# A minibinder for a Sphingomonadaceae MPN domain-containing protein

A phenylalanine stands out on one helix of this target, an MPN domain-containing protein from Sphingomonadaceae. Around it lie aliphatic side chains, arginines and acidic residues. All structures and outcomes here come from computation, and none has been tested experimentally.

Target sequence: MIVAARDLAAVALRETLLGEPISLTGSAFRQYLASRLQGRREECVMVVFLTGEGLFIAEDIHVGTRQSTCELPLRRTVRRAFDLDARRLVLVHNHPSGDPTPSVEDVRSTRKFRQVMSALEFALDDHFIVARSGIFSMSDNGLI

Starting binder, 69 residues: QEERRRRRERFQELFNELFDYVQRRAGDEDLRDFGPARFYARQFRPALKSDSPNVEEVLEAAERRLRRQ

In silico complex, binder last:
């Protein structure tokens, strides 16, 4: 099954990330993000939860319902981070349009999210946007 | 078992109050220097993970500090 093969590929990529601090600039991590979100028809938001040292703890995926943007799930994410004893988070979402460039609202929402996380002593390490044409890192581009 | 359930419910209520407070203040320059939020995070995190007899004391202290703001 084509779906089963993609799931196995995603599991294999995740396995390469376990046990060592995740390199956010590394190709393995970015390939994993692409395997999870590239090609999805609706906007999805994924949250990756990390230890203070950068070790993978968990990920959650939230799927939008229509053309509306999938809003950052702030309350749920903060509660989840406490439950997991996470210290660092990474946000990831996709643009089905194929253009990974963030909107003004994407940046504004991310900065608000980062402020809330920082006030609670969590770190938001980056927000990636995945699209067919590539992956955009807000941190690499000085937006957060 | 029943005591554990009551603690979870109280924790959820305090979490909601903390989250609502921080969310209302998001965008506020003072939020980055807001010691009570930092105090909550430090006290809240251990209280969530602890079964110690101190958990209720920690939750009460966190609640008092939140309400003084």
């Amino acid at each position: 099954m084509i779906v089963a093969a993609r799931d196995l590929a995603a599991v294999a990529l995740r396995e390469t990330l376990l046990g060592e601090p995740i390199s956010l600039t590394g190709s393995a991590f970015r390939q994993y993000l692409a395997s999870r979100l590239q090609g999805r028809r609706e906007e999805c938001v994924m949250v990756v939860f990390l230890t203070g040292e950068g070790l993978f703890i968990a990920e959650d995926i939230h799927v939008g319902t229509r053309q509306s943007t999938c809003e950052l799930p702030l309350r749920r994410t903060v509660r989840r981070a406490f439950d997991l004893d996470a210290r660092r988070l990474v946000l990831v979402h996709n643009h089905p349009s194929g253009d990974p460039t963030p909107s003004v609202e994407d940046v504004r929402s991310t900065r608000k999210f980062r402020q809330v996380m920082s006030a609670l002593e969590f770190a938001l390490d980056d927000h990636f946007i995945v699209a067919r044409s590539g992956i955009f890192s807000m941190s690499d581009n000085g937006l957060i | 078992q029943e005591e554990r359930r009551r603690r979870r419910e109280r924790f959820q209520e305090l979490f909601n109050e903390l989250f609502d407070y921080v969310q209302r203040r998001a965008g506020d320059e003072d939020l980055r220097d807001f010691g009570p939020a930092r105090f909550y995070a430090r006290q809240f995190r251990p209280a969530l993970k602890s079964d110690s007899p101190n958990v209720e004391e920690v939750l009460e202290a966190a609640e008092r500090r939140l309400r003084r703001q």

That phenylalanine is target Phe82, and the binder approaches it with two helices joined by a loop. Each step mutates the binder's parent sequence, the best design so far, which stays in place unless a variant improves on it.

## Step 1: positions 22 and 41

Valine 22 to isoleucine changes a helix 1 contact with target Val116 and Leu120. Alanine 41 to tryptophan changes a helix 2 contact with the same leucine. In a word, the prediction is worse. No reliable pose emerges, possibly because the larger side chains crowd Leu120.

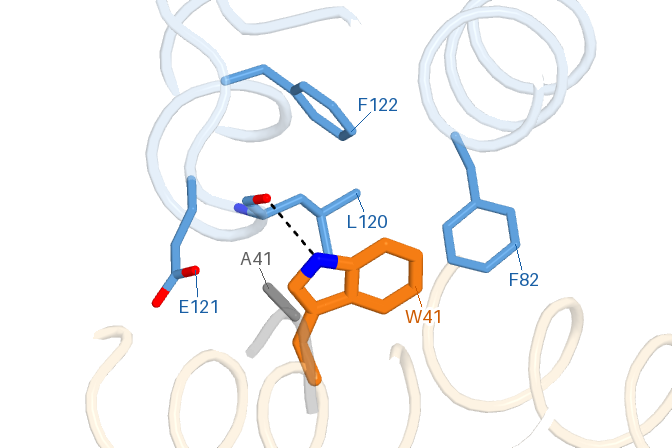
Alanine 41 to tryptophan near target Phe82 and Leu120, with the old side chain gray, the new one orange and target residues blue. Each close-up shows one of several predicted models, with close polar atoms joined by dashes; the discussion ignores those that don't recur across predictions.

## Step 2: positions 15, 20 and 22

The mutations are phenylalanine 15 to methionine, aspartate 20 to glutamate and valine 22 to methionine. The phenylalanine lies against target Arg75, Val78, Arg79 and Phe82, the aspartate pairs with Arg75, and the valine meets Val116 and Leu120. Relative to the parent sequence, predicted affinity is greatly lowered. The pose is uncertain, and more flexible side chains may fit these surfaces less well.

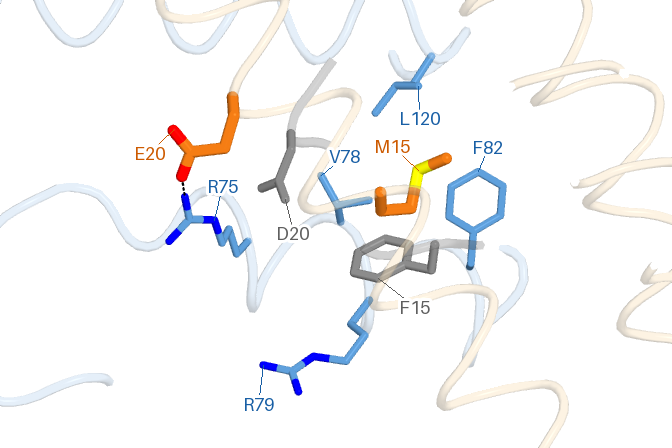
Phenylalanine 15 to methionine and aspartate 20 to glutamate, with target Arg75, Val78, Arg79 and Phe82.

## Step 3: positions 19, 38 and 49

Phenylalanine 19 to isoleucine replaces a ring resting on target Leu74, Arg75 and Val78. Arginine 38 to isoleucine and lysine 49 to leucine alter contacts with target Glu121 and Asp85, respectively. The variant gives a large predicted affinity loss. It has no dependable pose, plausibly because it gives up both a ring and positive charges near acids.

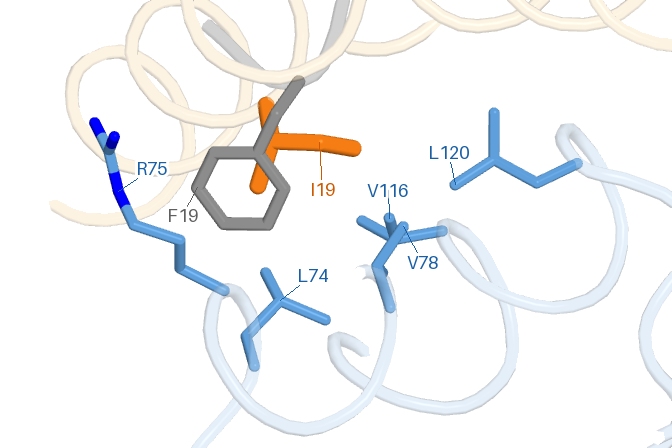
Phenylalanine 19 to isoleucine, with target Leu74, Arg75 and Val78.

## Step 4: positions 26 and 48

Alanine 26 to tyrosine enlarges a residue touching target Lys112, while leucine 48 to glycine removes a side chain touching target Phe82. The prediction, in short, is much worse. The binder cannot be placed reliably. Glycine may both uncover Phe82 and loosen helix 2, though the tyrosine could also contribute.

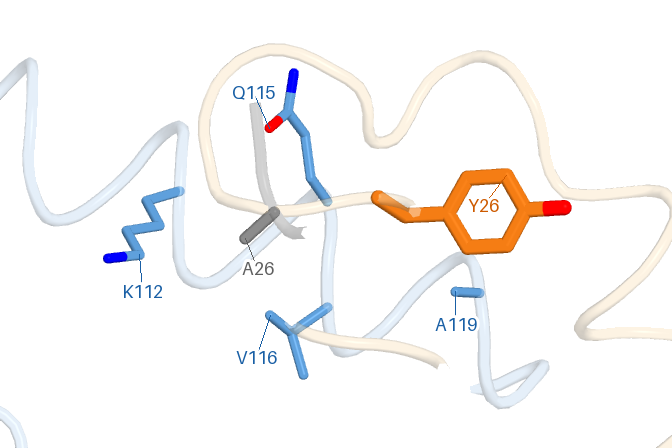
Alanine 26 to tyrosine, overlaid on the parent's pose, with target Lys112, Gln115 and Val116.

## Step 5: positions 27 and 38

Glycine 27 to alanine affects a residue grazing target Gln115, and arginine 38 to glycine removes a side chain lying against target Glu121. Predicted affinity is raised, and this variant becomes the parent sequence.

Binder Ala27 makes no stable contact, Gly38 only brushes target Ala119 and Glu121, and binder Ala26 leaves target Lys112. These contacts do not explain the gain, although alanine may steady the end of helix 1.

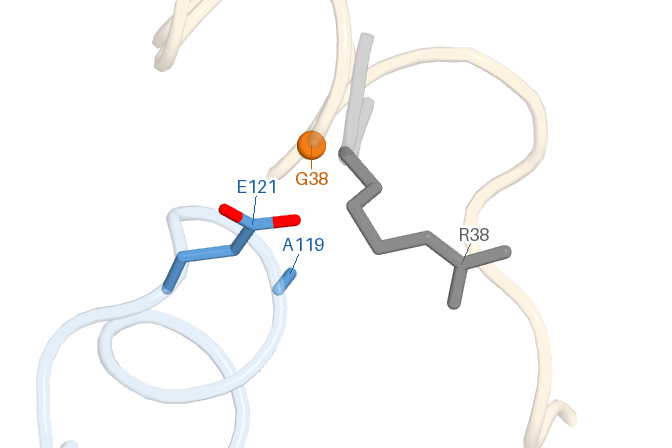
Arginine 38 to glycine, with target Ala119 and Glu121.

## Step 6: positions 23, 41 and 49

This step combines glutamine 23 to glutamate, alanine 41 to glycine and lysine 49 to arginine. The glutamine skims target Leu74 and Arg75, the alanine now touches Phe82 and Leu120, and the lysine forms a salt bridge with Asp85. The result is a large loss of predicted affinity. No trustworthy pose remains, and losing the alanine's methyl group is one possible cause.

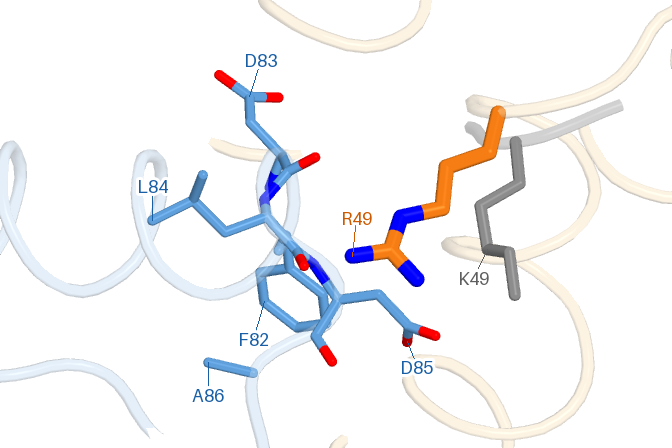
Lysine 49 to arginine, overlaid on the parent's pose, with target Phe82 and Asp85.

## Step 7: positions 31, 34 and 49

In the loop, leucine 31 to arginine changes a residue with a backbone hydrogen bond to target Gln115, and phenylalanine 34 to alanine removes a ring covering Gln115 and Ala119. Lysine 49 to arginine again changes the partner of target Asp85. The prediction comes out worse.

Binder Arg49 keeps the salt bridge, but Arg31 loses the hydrogen bond and Ala34 reaches only target Ala119, which binder Val22 no longer touches. A looser loop is the likely explanation.

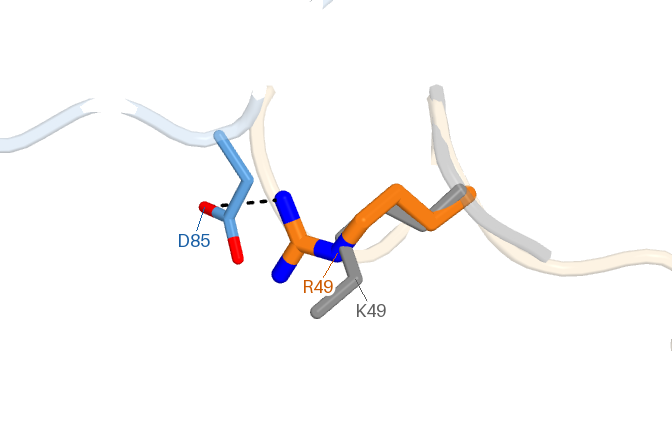
Lysine 49 to arginine, with target Asp85.

## Step 8: positions 12, 23 and 42

The mutations are glutamine 12 to valine, glutamine 23 to arginine and arginine 42 to glutamate. In that order, the old residues hydrogen-bond to target Arg79, skim Leu74 and Arg75, and form a salt bridge with Glu121. Against the parent sequence, expected affinity falls sharply. The pose is unresolved. Valine cannot make that hydrogen bond, and both new charges probably face like charges.

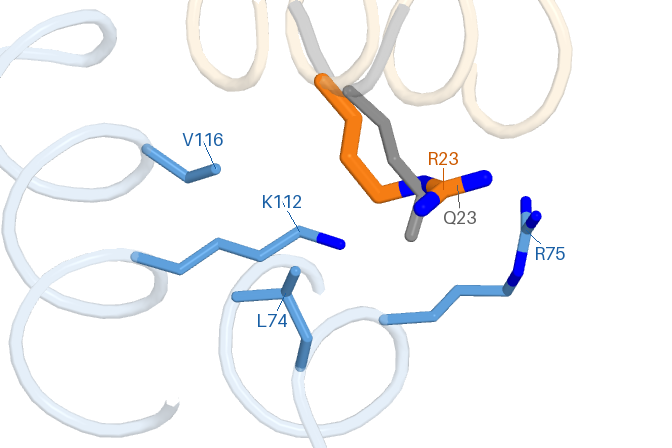
Glutamine 23 to arginine, with target Leu74, Arg75 and Lys112.

## Step 9: positions 29, 41 and 48

Glutamate 29 to arginine reverses a charge just within reach of target Arg108. Alanine 41 to leucine and leucine 48 to phenylalanine enlarge residues touching target Phe82. The predicted affinity loss is large. No convincing pose is found, perhaps through crowding at Phe82 or repulsion from Arg108.

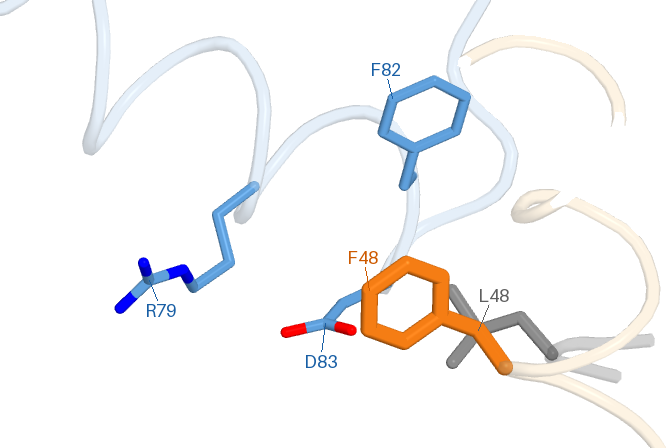
Leucine 48 to phenylalanine, with target Arg79, Phe82 and Asp83.

## Step 10: positions 37 and 49

Alanine 37 to phenylalanine adds bulk where the binder lightly touches target Ala119 and Leu120. Lysine 49 to arginine accompanies it opposite target Asp85. Summed up, the prediction is worse. The pose is unreliable, and since arginine kept the salt bridge in step 7, the added ring seems the likelier cause.

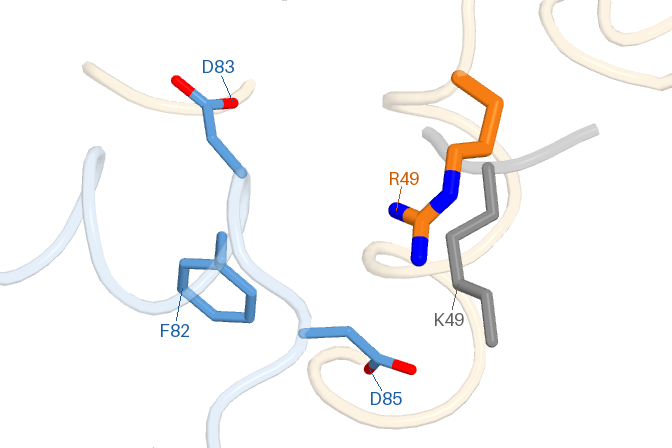
Lysine 49 to arginine, with target Phe82, Asp83 and Asp85.

## Step 11: positions 38, 41 and 49

Here the mutations are glycine 38 to valine, alanine 41 to glycine and lysine 49 to arginine. The old residues respectively brush target Ala119 and Glu121, rest on Phe82 and Leu120, and pair with Asp85. Predicted affinity is lowered.

Binder Val38 adds no firm contact, and Arg49 retains the salt bridge. Gly41 leaves target Phe82 and only grazes Leu120 and Glu121, while binder Val22 loses target Ala119. Thinner hydrophobic packing probably accounts for the drop.

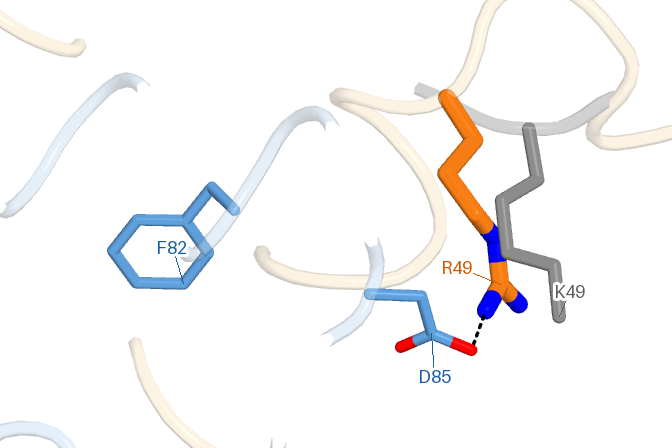
Lysine 49 to arginine, with target Phe82 and Asp85.

## Step 12: positions 11, 19 and 34

This variant carries phenylalanine 11 to leucine, phenylalanine 19 to glutamine and phenylalanine 34 to valine. The first ring touches target Arg79, the second Leu74, Arg75 and Val78, and the third Gln115 and Ala119. It shows a large predicted loss. No clear pose survives, possibly because so much aromatic surface disappears at once.

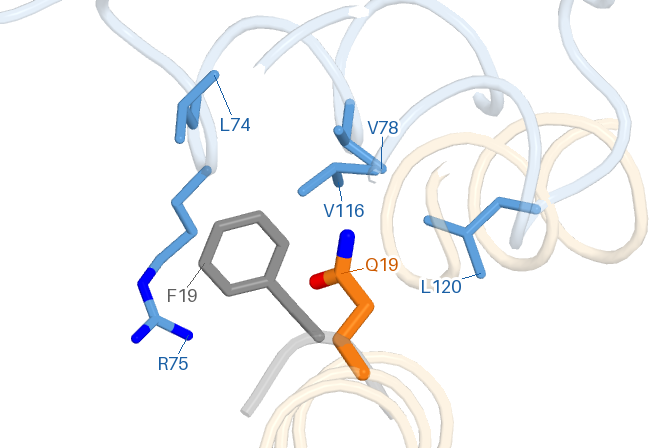
Phenylalanine 19 to glutamine, overlaid on the parent's pose, with target Leu74, Arg75 and Val78.

## Step 13: positions 19, 37 and 41

Phenylalanine 19 to glutamate puts a charge where the ring meets target Leu74, Arg75 and Val78. Alanine 37 to tryptophan and alanine 41 to valine enlarge neighbors of target Leu120. The prediction, briefly, is far worse. Placement is uncertain, and a buried charge or crowding could each be responsible.

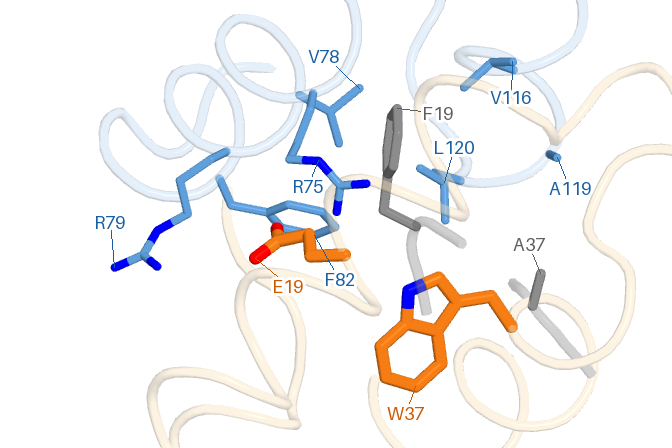
Phenylalanine 19 to glutamate and alanine 37 to tryptophan, overlaid on the parent's pose, with target Arg75, Val78, Ala119 and Leu120.

## Step 14: positions 11, 19 and 42

The mutations are phenylalanine 11 to glutamate, phenylalanine 19 to tyrosine and arginine 42 to alanine. The old residues contact target Arg79, the patch around Val78, and Glu121, respectively. Compared with the parent sequence, modelled affinity is much lower. There is no reliable pose. Alanine cannot form the Glu121 salt bridge, and tyrosine's hydroxyl may suit the nonpolar patch poorly.

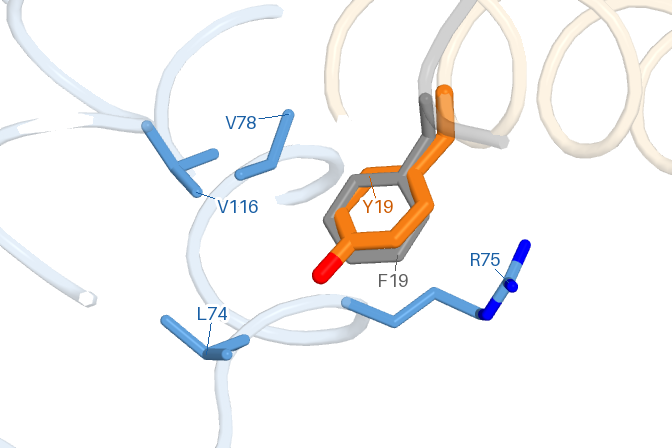
Phenylalanine 19 to tyrosine, with target Leu74, Arg75 and Val78.

## Step 15: positions 15, 18 and 49

Phenylalanine 15 to valine shrinks the residue spanning target Arg75, Val78, Arg79 and Phe82. Leucine 18 to isoleucine reshapes a contact with target Leu120, and lysine 49 to tyrosine removes the charge facing Asp85. A large predicted affinity loss follows. The pose is doubtful, perhaps because valine, like methionine earlier, lacks the ring's broad face.

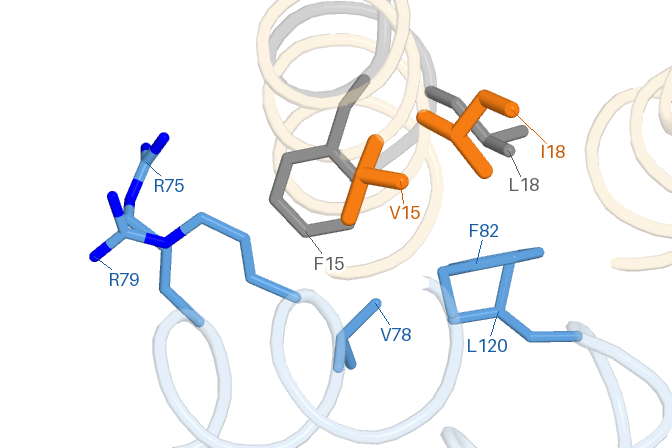
Phenylalanine 15 to valine and leucine 18 to isoleucine, with target Val78, Phe82 and Leu120.

## Step 16: positions 7, 11 and 46

Arginine 7 to threonine and proline 46 to alanine change residues with no stable target contact. Phenylalanine 11 to leucine replaces the ring on target Arg79. The prediction is much better, and all three mutations pass into the parent sequence.

Binder Thr7 and Ala46 stay clear of the target, and Leu11 only grazes target Arg79. Binder Phe44 now reaches that arginine, while binder Arg45 stops packing against target Arg87. Removing proline may let helix 2 form more regularly, but no mutation is isolated. The same leucine appeared in step 12, suggesting that its companions caused that loss.

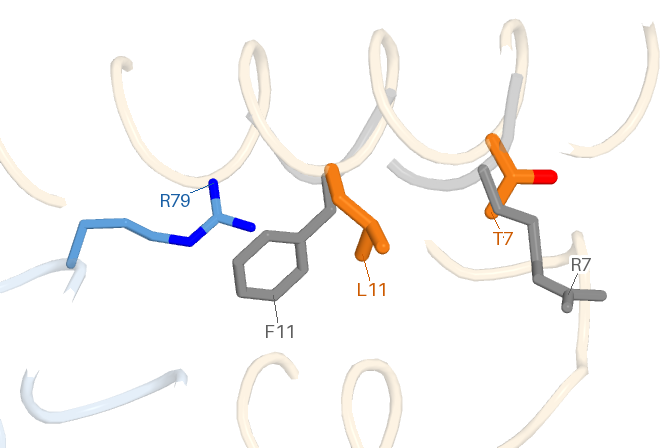
Phenylalanine 11 to leucine and arginine 7 to threonine, with target Arg79.

## Step 17: positions 4, 24 and 45

Arginine 4 to glutamate and arginine 24 to glutamate reverse charges that make no lasting target contact. Arginine 45 to alanine trims a residue that lies against target Phe82 and Phe122, near Arg87, and hydrogen-bonds to the backbone of Leu120 and Glu121. Predicted affinity is greatly lowered. No dependable pose remains, probably through losing these contacts, though the charge reversals may matter too.

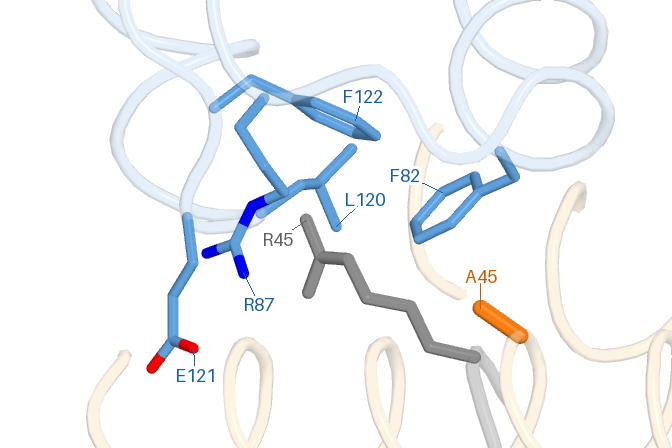
Arginine 45 to alanine, overlaid on the parent's pose, with target Phe82, Leu120, Glu121 and Phe122.

## Step 18: positions 39, 49 and 50

Phenylalanine 39 to tyrosine and serine 50 to aspartate change residues without persistent target contacts. Lysine 49 to arginine alters the salt bridge to target Asp85. The variant gives a predicted affinity gain and becomes the parent sequence.

Binder Arg49 keeps the bridge, Tyr39 and Asp50 stay off the target, and binder Arg45 again packs against target Arg87. The contacts offer little explanation, but the earlier losses in variants carrying Arg49 probably arose from their other mutations.

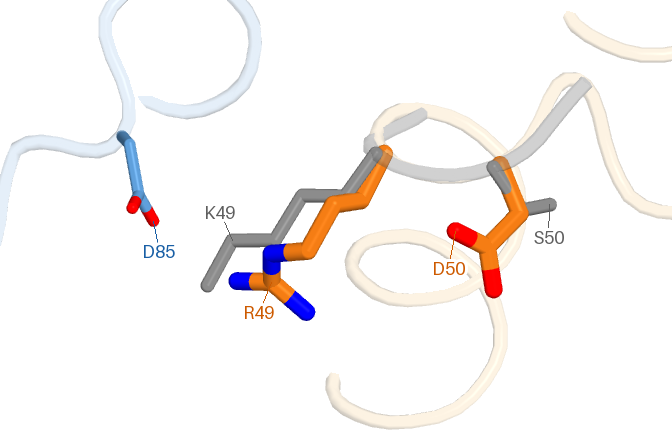
Lysine 49 to arginine and serine 50 to aspartate, with target Asp85.

## The resulting design

The best design carries the mutations of steps 5, 16 and 18. It is predicted to bind far better than the start, with a confidently modelled interface.

Final sequence: QEERRRTRERLQELFNELFDYVQRRAADEDLRDFGPAGYYARQFRAALRDDSPNVEEVLEAAERRLRRQ

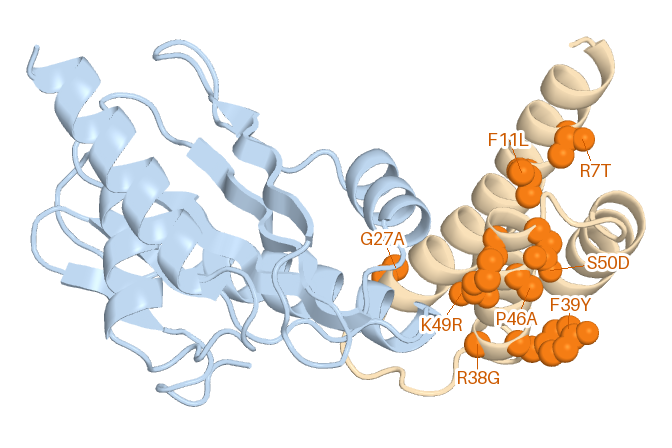
The whole final complex, with the target pale blue, the binder pale orange and side chains that differ from the start as orange spheres.

## What the predictions favor

Since mutations always come in groups, preferences at single positions are inferences. The predictions favor a hydrophobic center, with binder Phe15 and Phe19 on the target helix running from Leu74 to Phe82. Binder Phe44 and Leu48 also cover target Phe82, while binder Leu18, Val22 and Phe34 cover the patch at target Val116, Ala119 and Leu120. Alanine appears to suit binder position 41, filling a small space without crowding it.

Around this center, they favor complementary polar groups. Binder Gln12 meets target Arg79, binder Asn16 and Asp20 meet target Arg75, and binder Glu29 meets target Arg108. The binder loop makes backbone hydrogen bonds with target Gln115. On helix 2, positive side chains at 42 and 49 pair with target Glu121 and Asp85, and Arg45 combines packing with hydrogen bonds to the target backbone.

The changes to avoid are replacing the binder's rings at 15 and 19, adding bulk at 37 or 41, putting glycine at 41 or 48, and removing Arg42 or Arg45. The predicted gains come from variants that preserve this center and mostly change residues at the edge of the interface or outside it.